Designing a Minibinder for a Bacterial DUF4258 Domain-Containing Protein

The surface this binder covers includes a largely polar helix, strands bearing aromatic and aliphatic side chains, and loops with several positive charges. It belongs to a bacterial DUF4258 domain-containing protein, and our 75-residue minibinder meets it with its second and third helices.

Target sequence: MELPDQQAFIDRKARENIEHPDGTQMDGSRHAITEMIQDQLTRSEVETALADCEIIEDYPTTHRSLPDCLVLGRLPNTQPLHAVAAIDEARDRIFVVTIYRPSPKRWEHDWRTRKSLLS

Starting binder: SFEERIRAIKAGFEAALASGNAEILAKGWEKQADEYFKLVAEIKAAGDKSAEDMAKDVHEEMTLKAFEEMDRLSE

Predicted starting complex, target first:
């Protein structure tokens, strides 16, 4: 699956999940759920951020059974949110592996370009 | 101290990262994530903002390293 098709898949499933938030379109790992609780984010805020997200890094050949993508979305307060999402074509769903708020020490102001200063 | 426990979690993950094995690395990332969340809950209860910021920073670092390296090892 090429990157534009991956982006279209994520866009479609995330929008369908907003309309039918029953876990069949988008589901989350225990890590993703725990991170939301610890960062005081609601499920609605996270799902809304992912409904208009952009793939910024692609991990198509991980040892995990599904390809992973790093996506950038925006919370209602305009702050950036990153998520690692697995594309599960067979089940026609997204699986959110983890989420986090990106650190400005690692990311340029666009939140999609890694800083190379520490490498 | 919280800082020492954060460093211990990172060291355990770095051992998995150094293994050169994608399955060991995936399991190592899962283990560090569980340990991180338990520790952050304690840090928040203690009100130690400095340790909380450190823990979040280290967890982001480990997550990015894990997924990049798993992809590289599987190519």
């Amino acid at each position: 699956m090429e990157l534009p098709d991956q982006q279209a898949f994520i866009d479609r499933k995330a929008r369908e999940n907003i309309e039918h938030p029953d876990g069949t379109q988008m589901d989350g790992s225990r890590h993703a759920i725990t991170e939301m609780i610890q960062d005081q984010l609601t499920r609605s805020e996270v799902e809304t951020a992912l409904a208009d997200c952009e793939i910024i890094e692609d991990y198509p050949t991980t040892h995990r059974s599904l390809p992973d993508c790093l996506v950038l979305g925006r919370l209602p307060n305009t702050q950036p949110l990153h998520a690692v999402a697995a594309i599960d074509e067979a089940r026609d769903r997204i699986f959110v592996v983890t989420i986090y708020r990106p650190s400005p020490k690692r990311w340029e102001h666009d939140w999609r370009t890694r800083k190379s200063l520490l490498s | 101290s919280f800082e020492e426990r954060i460093r211990a979690i990172k060291a355990g993950f770095e051992a998995a990262l150094a293994s050169g094995n994608a399955e060991i690395l995936a399991k190592g990332w899962e283990k560090q994530a569980d340990e991180y969340f338990k520790l952050v809950a304690e840090i928040k209860a203690a009100g130690d903002k400095s340790a909380e910021d450190m823990a979040k920073d280290v967890h982001e670092e480990m997550t990015l390293k894990a997924f990049e390296e798993m992809d590289r090892l599987s190519e």

Every structure and outcome here is computed, with no measured affinity behind it. Each variant is compared with the parent sequence, the best design so far.

Q: Binder Trp29 rests against target His31, Val97 and Thr98, and binder Phe67 against target Tyr59, Arg64, Asp68 and Val84. Is W29Y with F67K expected to enhance or reduce affinity?

A: It is expected to reduce it greatly. No reliable complex emerges. Lost nonpolar packing is a plausible cause, though neither change is isolated.

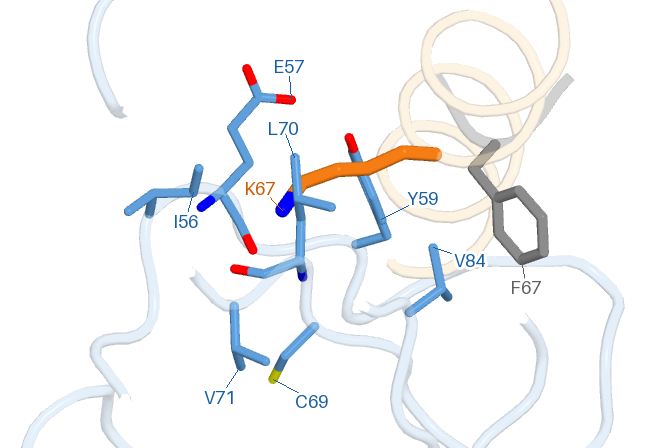
F67K, overlaid on the parent's pose near target Tyr59 and Val84, with the old side chain gray, the new orange and target residues blue. Each close-up shows one of several predicted models, with close polar atoms joined by dashes; only those that persist from model to model count as bonds in the text.

Q: Would W29L with F67H, replacing those same packed rings, be a predicted improvement on the parent sequence?

A: No, a large step backward. The binder's placement is uncertain, perhaps because smaller side chains cannot fill the same space.

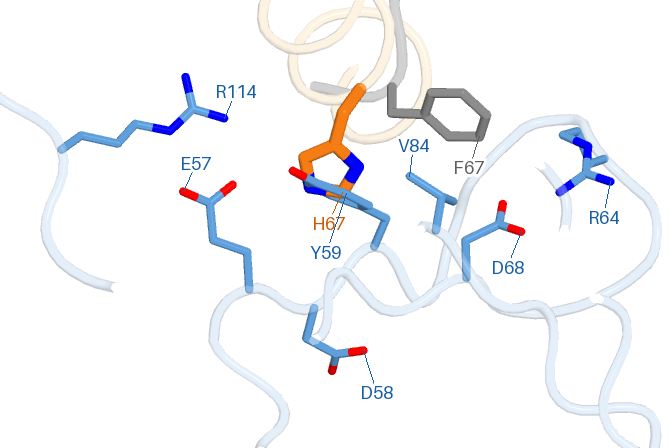
F67H, overlaid on the parent's pose near target Tyr59, Arg64, Asp68 and Val84.

Q: Binder Met70, in helix 3, lies against target Thr62 and Arg64. Would M70S lose grip on the target?

A: Yes, its predicted grip loosens, leaving no dependable pose. Serine is probably too short to cover that loop.

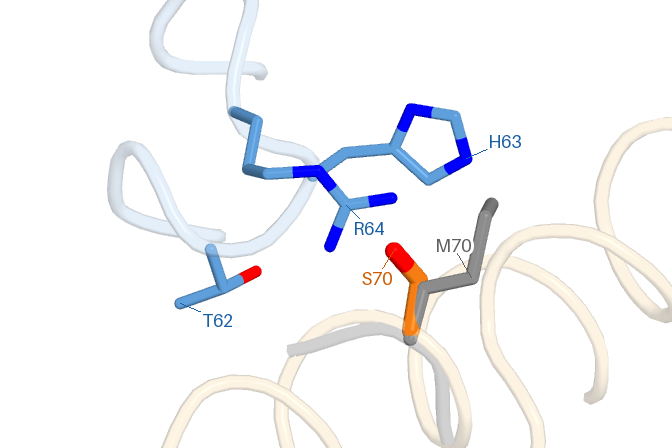
M70S beside target Thr62, His63 and Arg64.

Q: Binder Asp34, in helix 2, forms a salt bridge with target Arg30. Weaker or stronger: the binder with D34S?

A: Neither, by prediction, so the parent stays. Serine only grazes target His31, and some contacts elsewhere disappear. The bridge appears dispensable here.

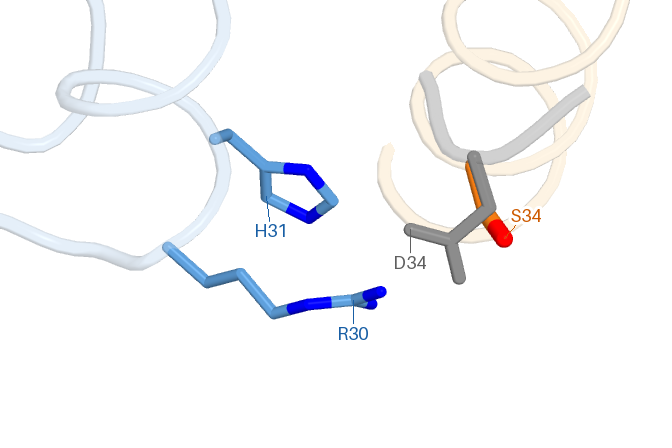
D34S beside target Arg30 and His31.

Q: Does F67G alone, removing the binder's ring from target Tyr59, Arg64, Asp68 and Val84, give the target a stronger partner?

A: No, a much weaker one is predicted, with no trustworthy placement. Glycine likely leaves a cavity and may also destabilize helix 3.

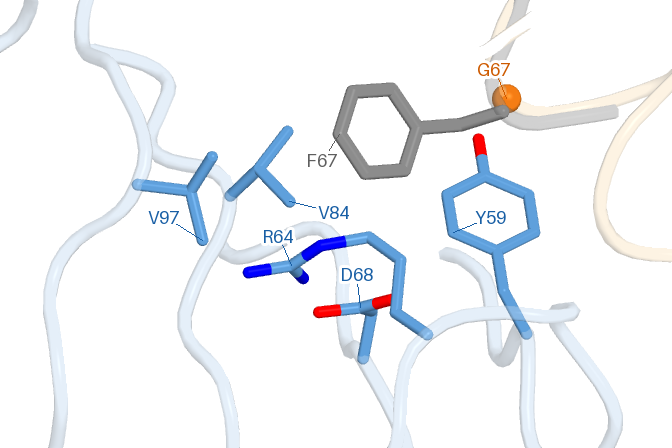
F67G, overlaid on the parent's pose near target Tyr59, Val84 and Val97.

Q: Binder Phe37 covers target His31, Thr34, Glu35 and Gln38, while binder Asp71 touches target Tyr59 and hydrogen-bonds to Thr61. Should we expect F37L with D71S to enhance or reduce affinity?

A: A large enhancement is expected, and both changes enter the parent sequence. Leu37 keeps most of the packing, Ser71 retains target Tyr59, and binder His59 gains a hydrogen bond to target His31. Smaller side chains may let the helices seat better, but the credit cannot be divided.

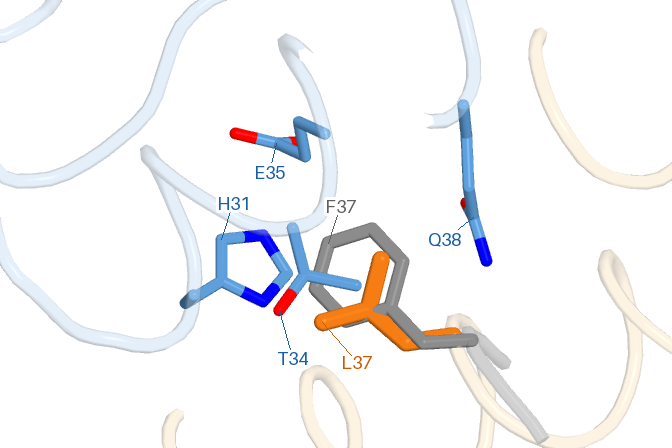
F37L beside target His31, Thr34, Glu35 and Gln38.

Q: Binder Asp34 pairs with target Arg30; binder Glu60 pairs with target Arg106, touches Tyr100 and hydrogen-bonds to Ser103 and Trp107. Is D34R with E60K predicted to improve on the parent?

A: No, it is a long step backward, without a credible complex. Both new positive charges would face target arginines, so repulsion is likely.

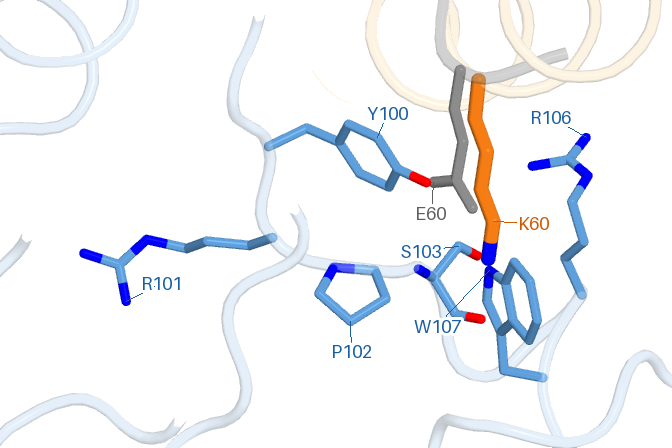
E60K, overlaid on the parent's pose near target Tyr100, Ser103, Arg106 and Trp107.

Q: In helix 3, binder Lys56 forms a salt bridge with target Asp39, and binder Glu61 brushes target Arg106. Would K56Q with E61D lose grip?

A: Yes, the modelled grip loosens sharply, and the pose is unresolved. Losing the bridge may be responsible, though shortening the acid could contribute.

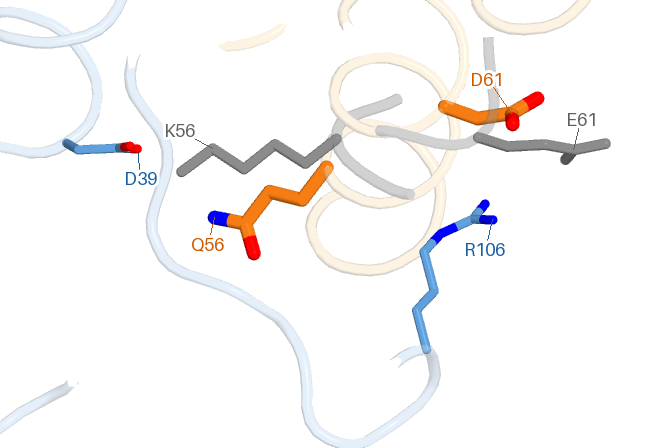
K56Q and E61D beside target Asp39 and Arg106.

Q: The binder's terminal Glu75 makes no lasting target contact. Weaker or stronger with E75Q?

A: Stronger, as computed, and the change is kept. Gln75 skims target Pro60, and binder Phe67 gains packing against target Val97. Removing a charge may help this end settle, though the contacts explain little.

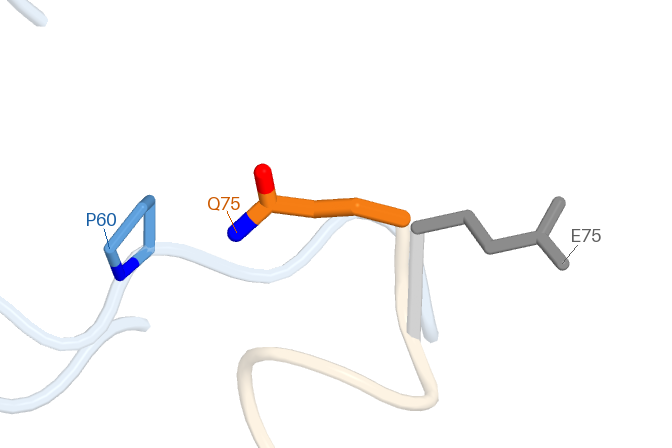
E75Q beside target Pro60.

Q: Binder Ala33 touches target His31; binder Glu68 touches target Tyr59 and pairs with Arg114, but sits near the target's negative Glu57. Does A33M with E68P make a stronger partner?

A: Yes, a stronger one is predicted, and both changes carry forward. Met33 meets target His31, as binder Glu30 and Asp34 gain contacts there, and Pro68 keeps target Tyr59. Fuller packing or relieved repulsion might outweigh the lost salt bridges and proline's usual cost in a helix.

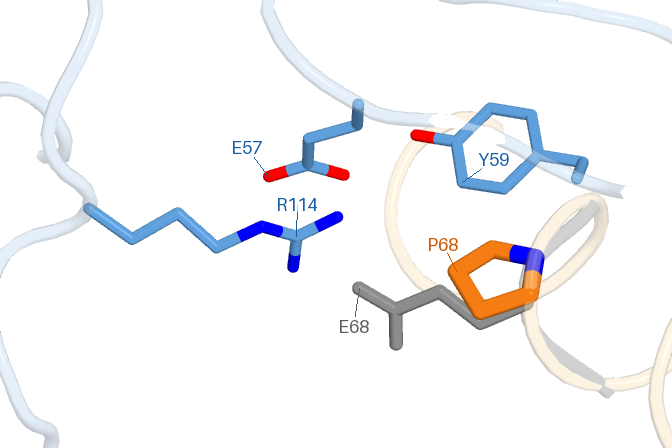
E68P beside target Glu57, Tyr59 and Arg114.

Q: Binder Leu37 lies against target His31 and Thr34, and binder Val40 against target Gln38. Is L37N with V40A expected to enhance or reduce affinity?

A: Neither is expected, so the parent stands. Asn37 hydrogen-bonds to target His31, while Ala40 scarcely reaches target Gln38. New polar contacts may offset lost packing.

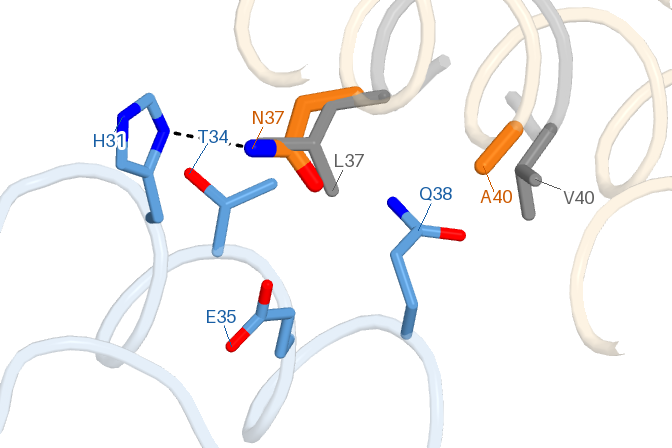
L37N and V40A beside target His31, Thr34, Glu35 and Gln38.

Q: Binder Ala15, in helix 1, has no regular target contact, whereas binder Val40 touches target Gln38. Is A15K with V40R a predicted improvement?

A: No, roughly equal, and neither change is kept. Lys15 remains unengaged. Arg40 bonds to the backbone of target Gln38 and pairs with Asp39, but binder Lys44 loses its packing on that glutamine, possibly cancelling the gain.

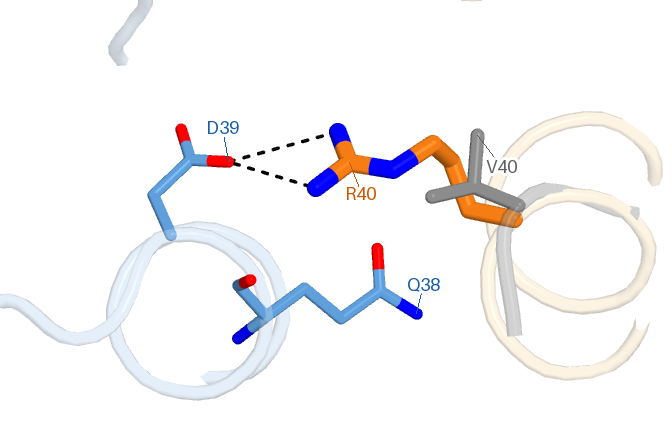
V40R beside target Gln38 and Asp39.

Q: If V40R alone replaces the valine touching target Gln38, does the binder lose grip?

A: No, its predicted grip stays about the same, and the parent is retained. The same contacts are traded, suggesting that A15K was hiding no benefit.

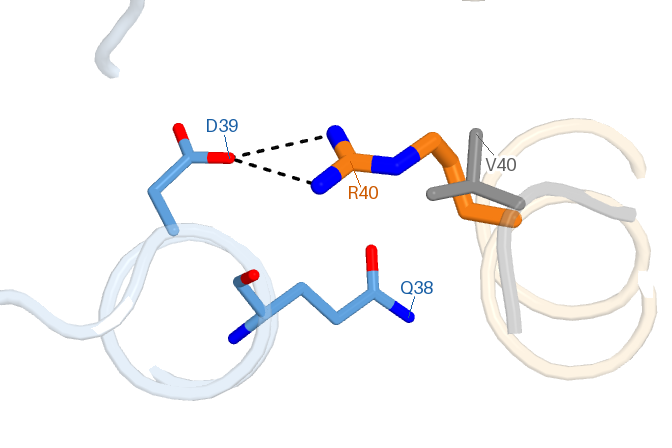
V40R with target Gln38 and Asp39.

Q: Binder Glu60 contacts target Tyr100, Pro102, Ser103, Arg106 and Trp107; binder Phe67 contacts target Tyr59, Asp68, Val84 and Val97. Weaker or stronger: E60Q with F67Y?

A: Much weaker, by prediction. Gln60 gains a bond to the backbone of target Arg101 but loses Arg106 and Trp107, and Tyr67 loses target Val97. The missing charge, an awkward hydroxyl, or both could be responsible.

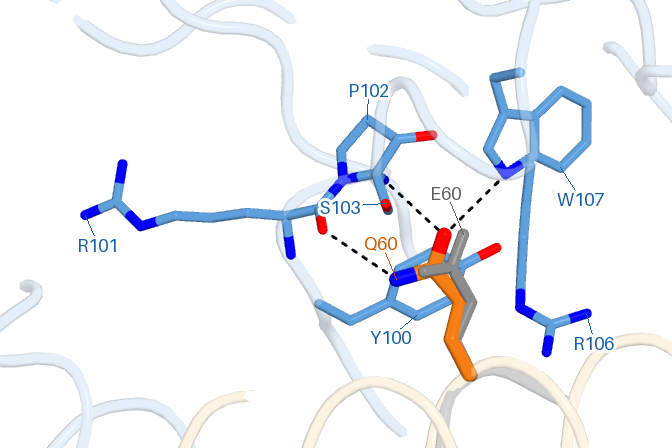
E60Q beside target Tyr100, Arg101, Ser103, Arg106 and Trp107.

Q: Binder His59, in helix 3, hydrogen-bonds to target Glu35 and Thr98 and leans on Tyr100. Does H59K give the target a stronger partner?

A: No, an equivalent one is predicted, so histidine stays. Lysine pairs with target Glu35 and bonds to Thr98 and the Ile99 backbone, perhaps just compensating for the lost Tyr100 packing.

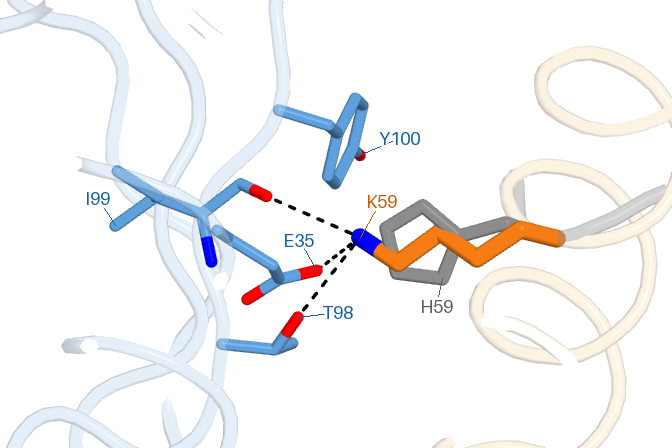
H59K beside target Glu35, Thr98, Ile99 and Tyr100.

Q: Binder Phe67 sits among target Tyr59, Asp68, Val84 and Val97; binder Ser71 touches target Tyr59 and bonds to the Pro60 backbone. Is F67M with S71Y expected to enhance or reduce affinity?

A: It is expected to reduce it. Met67 keeps only target Tyr59 and Val84, while Tyr71 lies against target Tyr59 and Pro60 without the hydrogen bond. The added ring apparently cannot repay those losses.

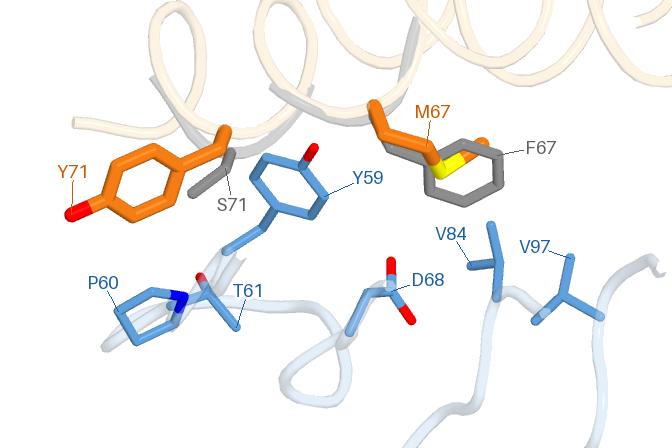
F67M and S71Y beside target Tyr59, Pro60, Asp68, Val84 and Val97.

The best design overall carries A33M, F37L, E68P, D71S and E75Q. Its complex is confidently modelled, and it is predicted to bind far better than the start.

Final sequence: SFEERIRAIKAGFEAALASGNAEILAKGWEKQMDEYLKLVAEIKAAGDKSAEDMAKDVHEEMTLKAFPEMSRLSQ

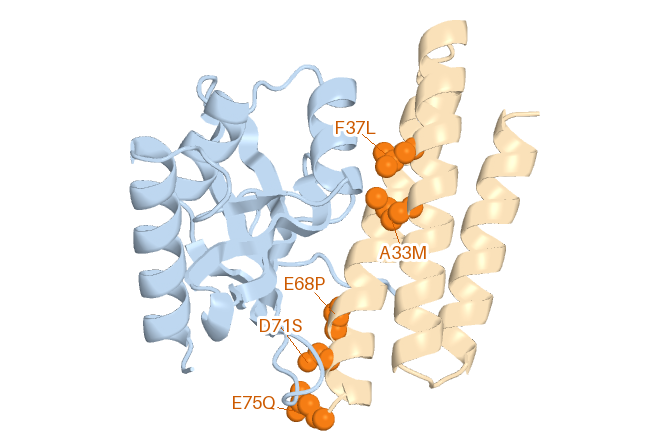
The whole final complex, with the target pale blue, the binder pale orange and side chains that differ from the start as orange spheres.

So what does this target want? The predictions favor phenylalanine at binder position 67, against target Tyr59, Val84 and Val97: every variant replacing it fares worse, though only glycine is tested alone. They also favor methionine over serine at 70. On evidence from paired changes, they favor keeping binder Trp29 against the strand, Lys56 opposite target Asp39, and Glu60 beside target Arg106 and Trp107.

Binder Leu37 with Ser71, and Met33 with Pro68, are favored as pairs, along with neutral glutamine at 75. Binder positions 40 and 59 tolerate substitution, and 34 accepts serine, so a salt bridge gained or lost need not shift predicted affinity. What the predictions discourage is stripping away the aromatic anchors or setting positive charges opposite the target's arginines.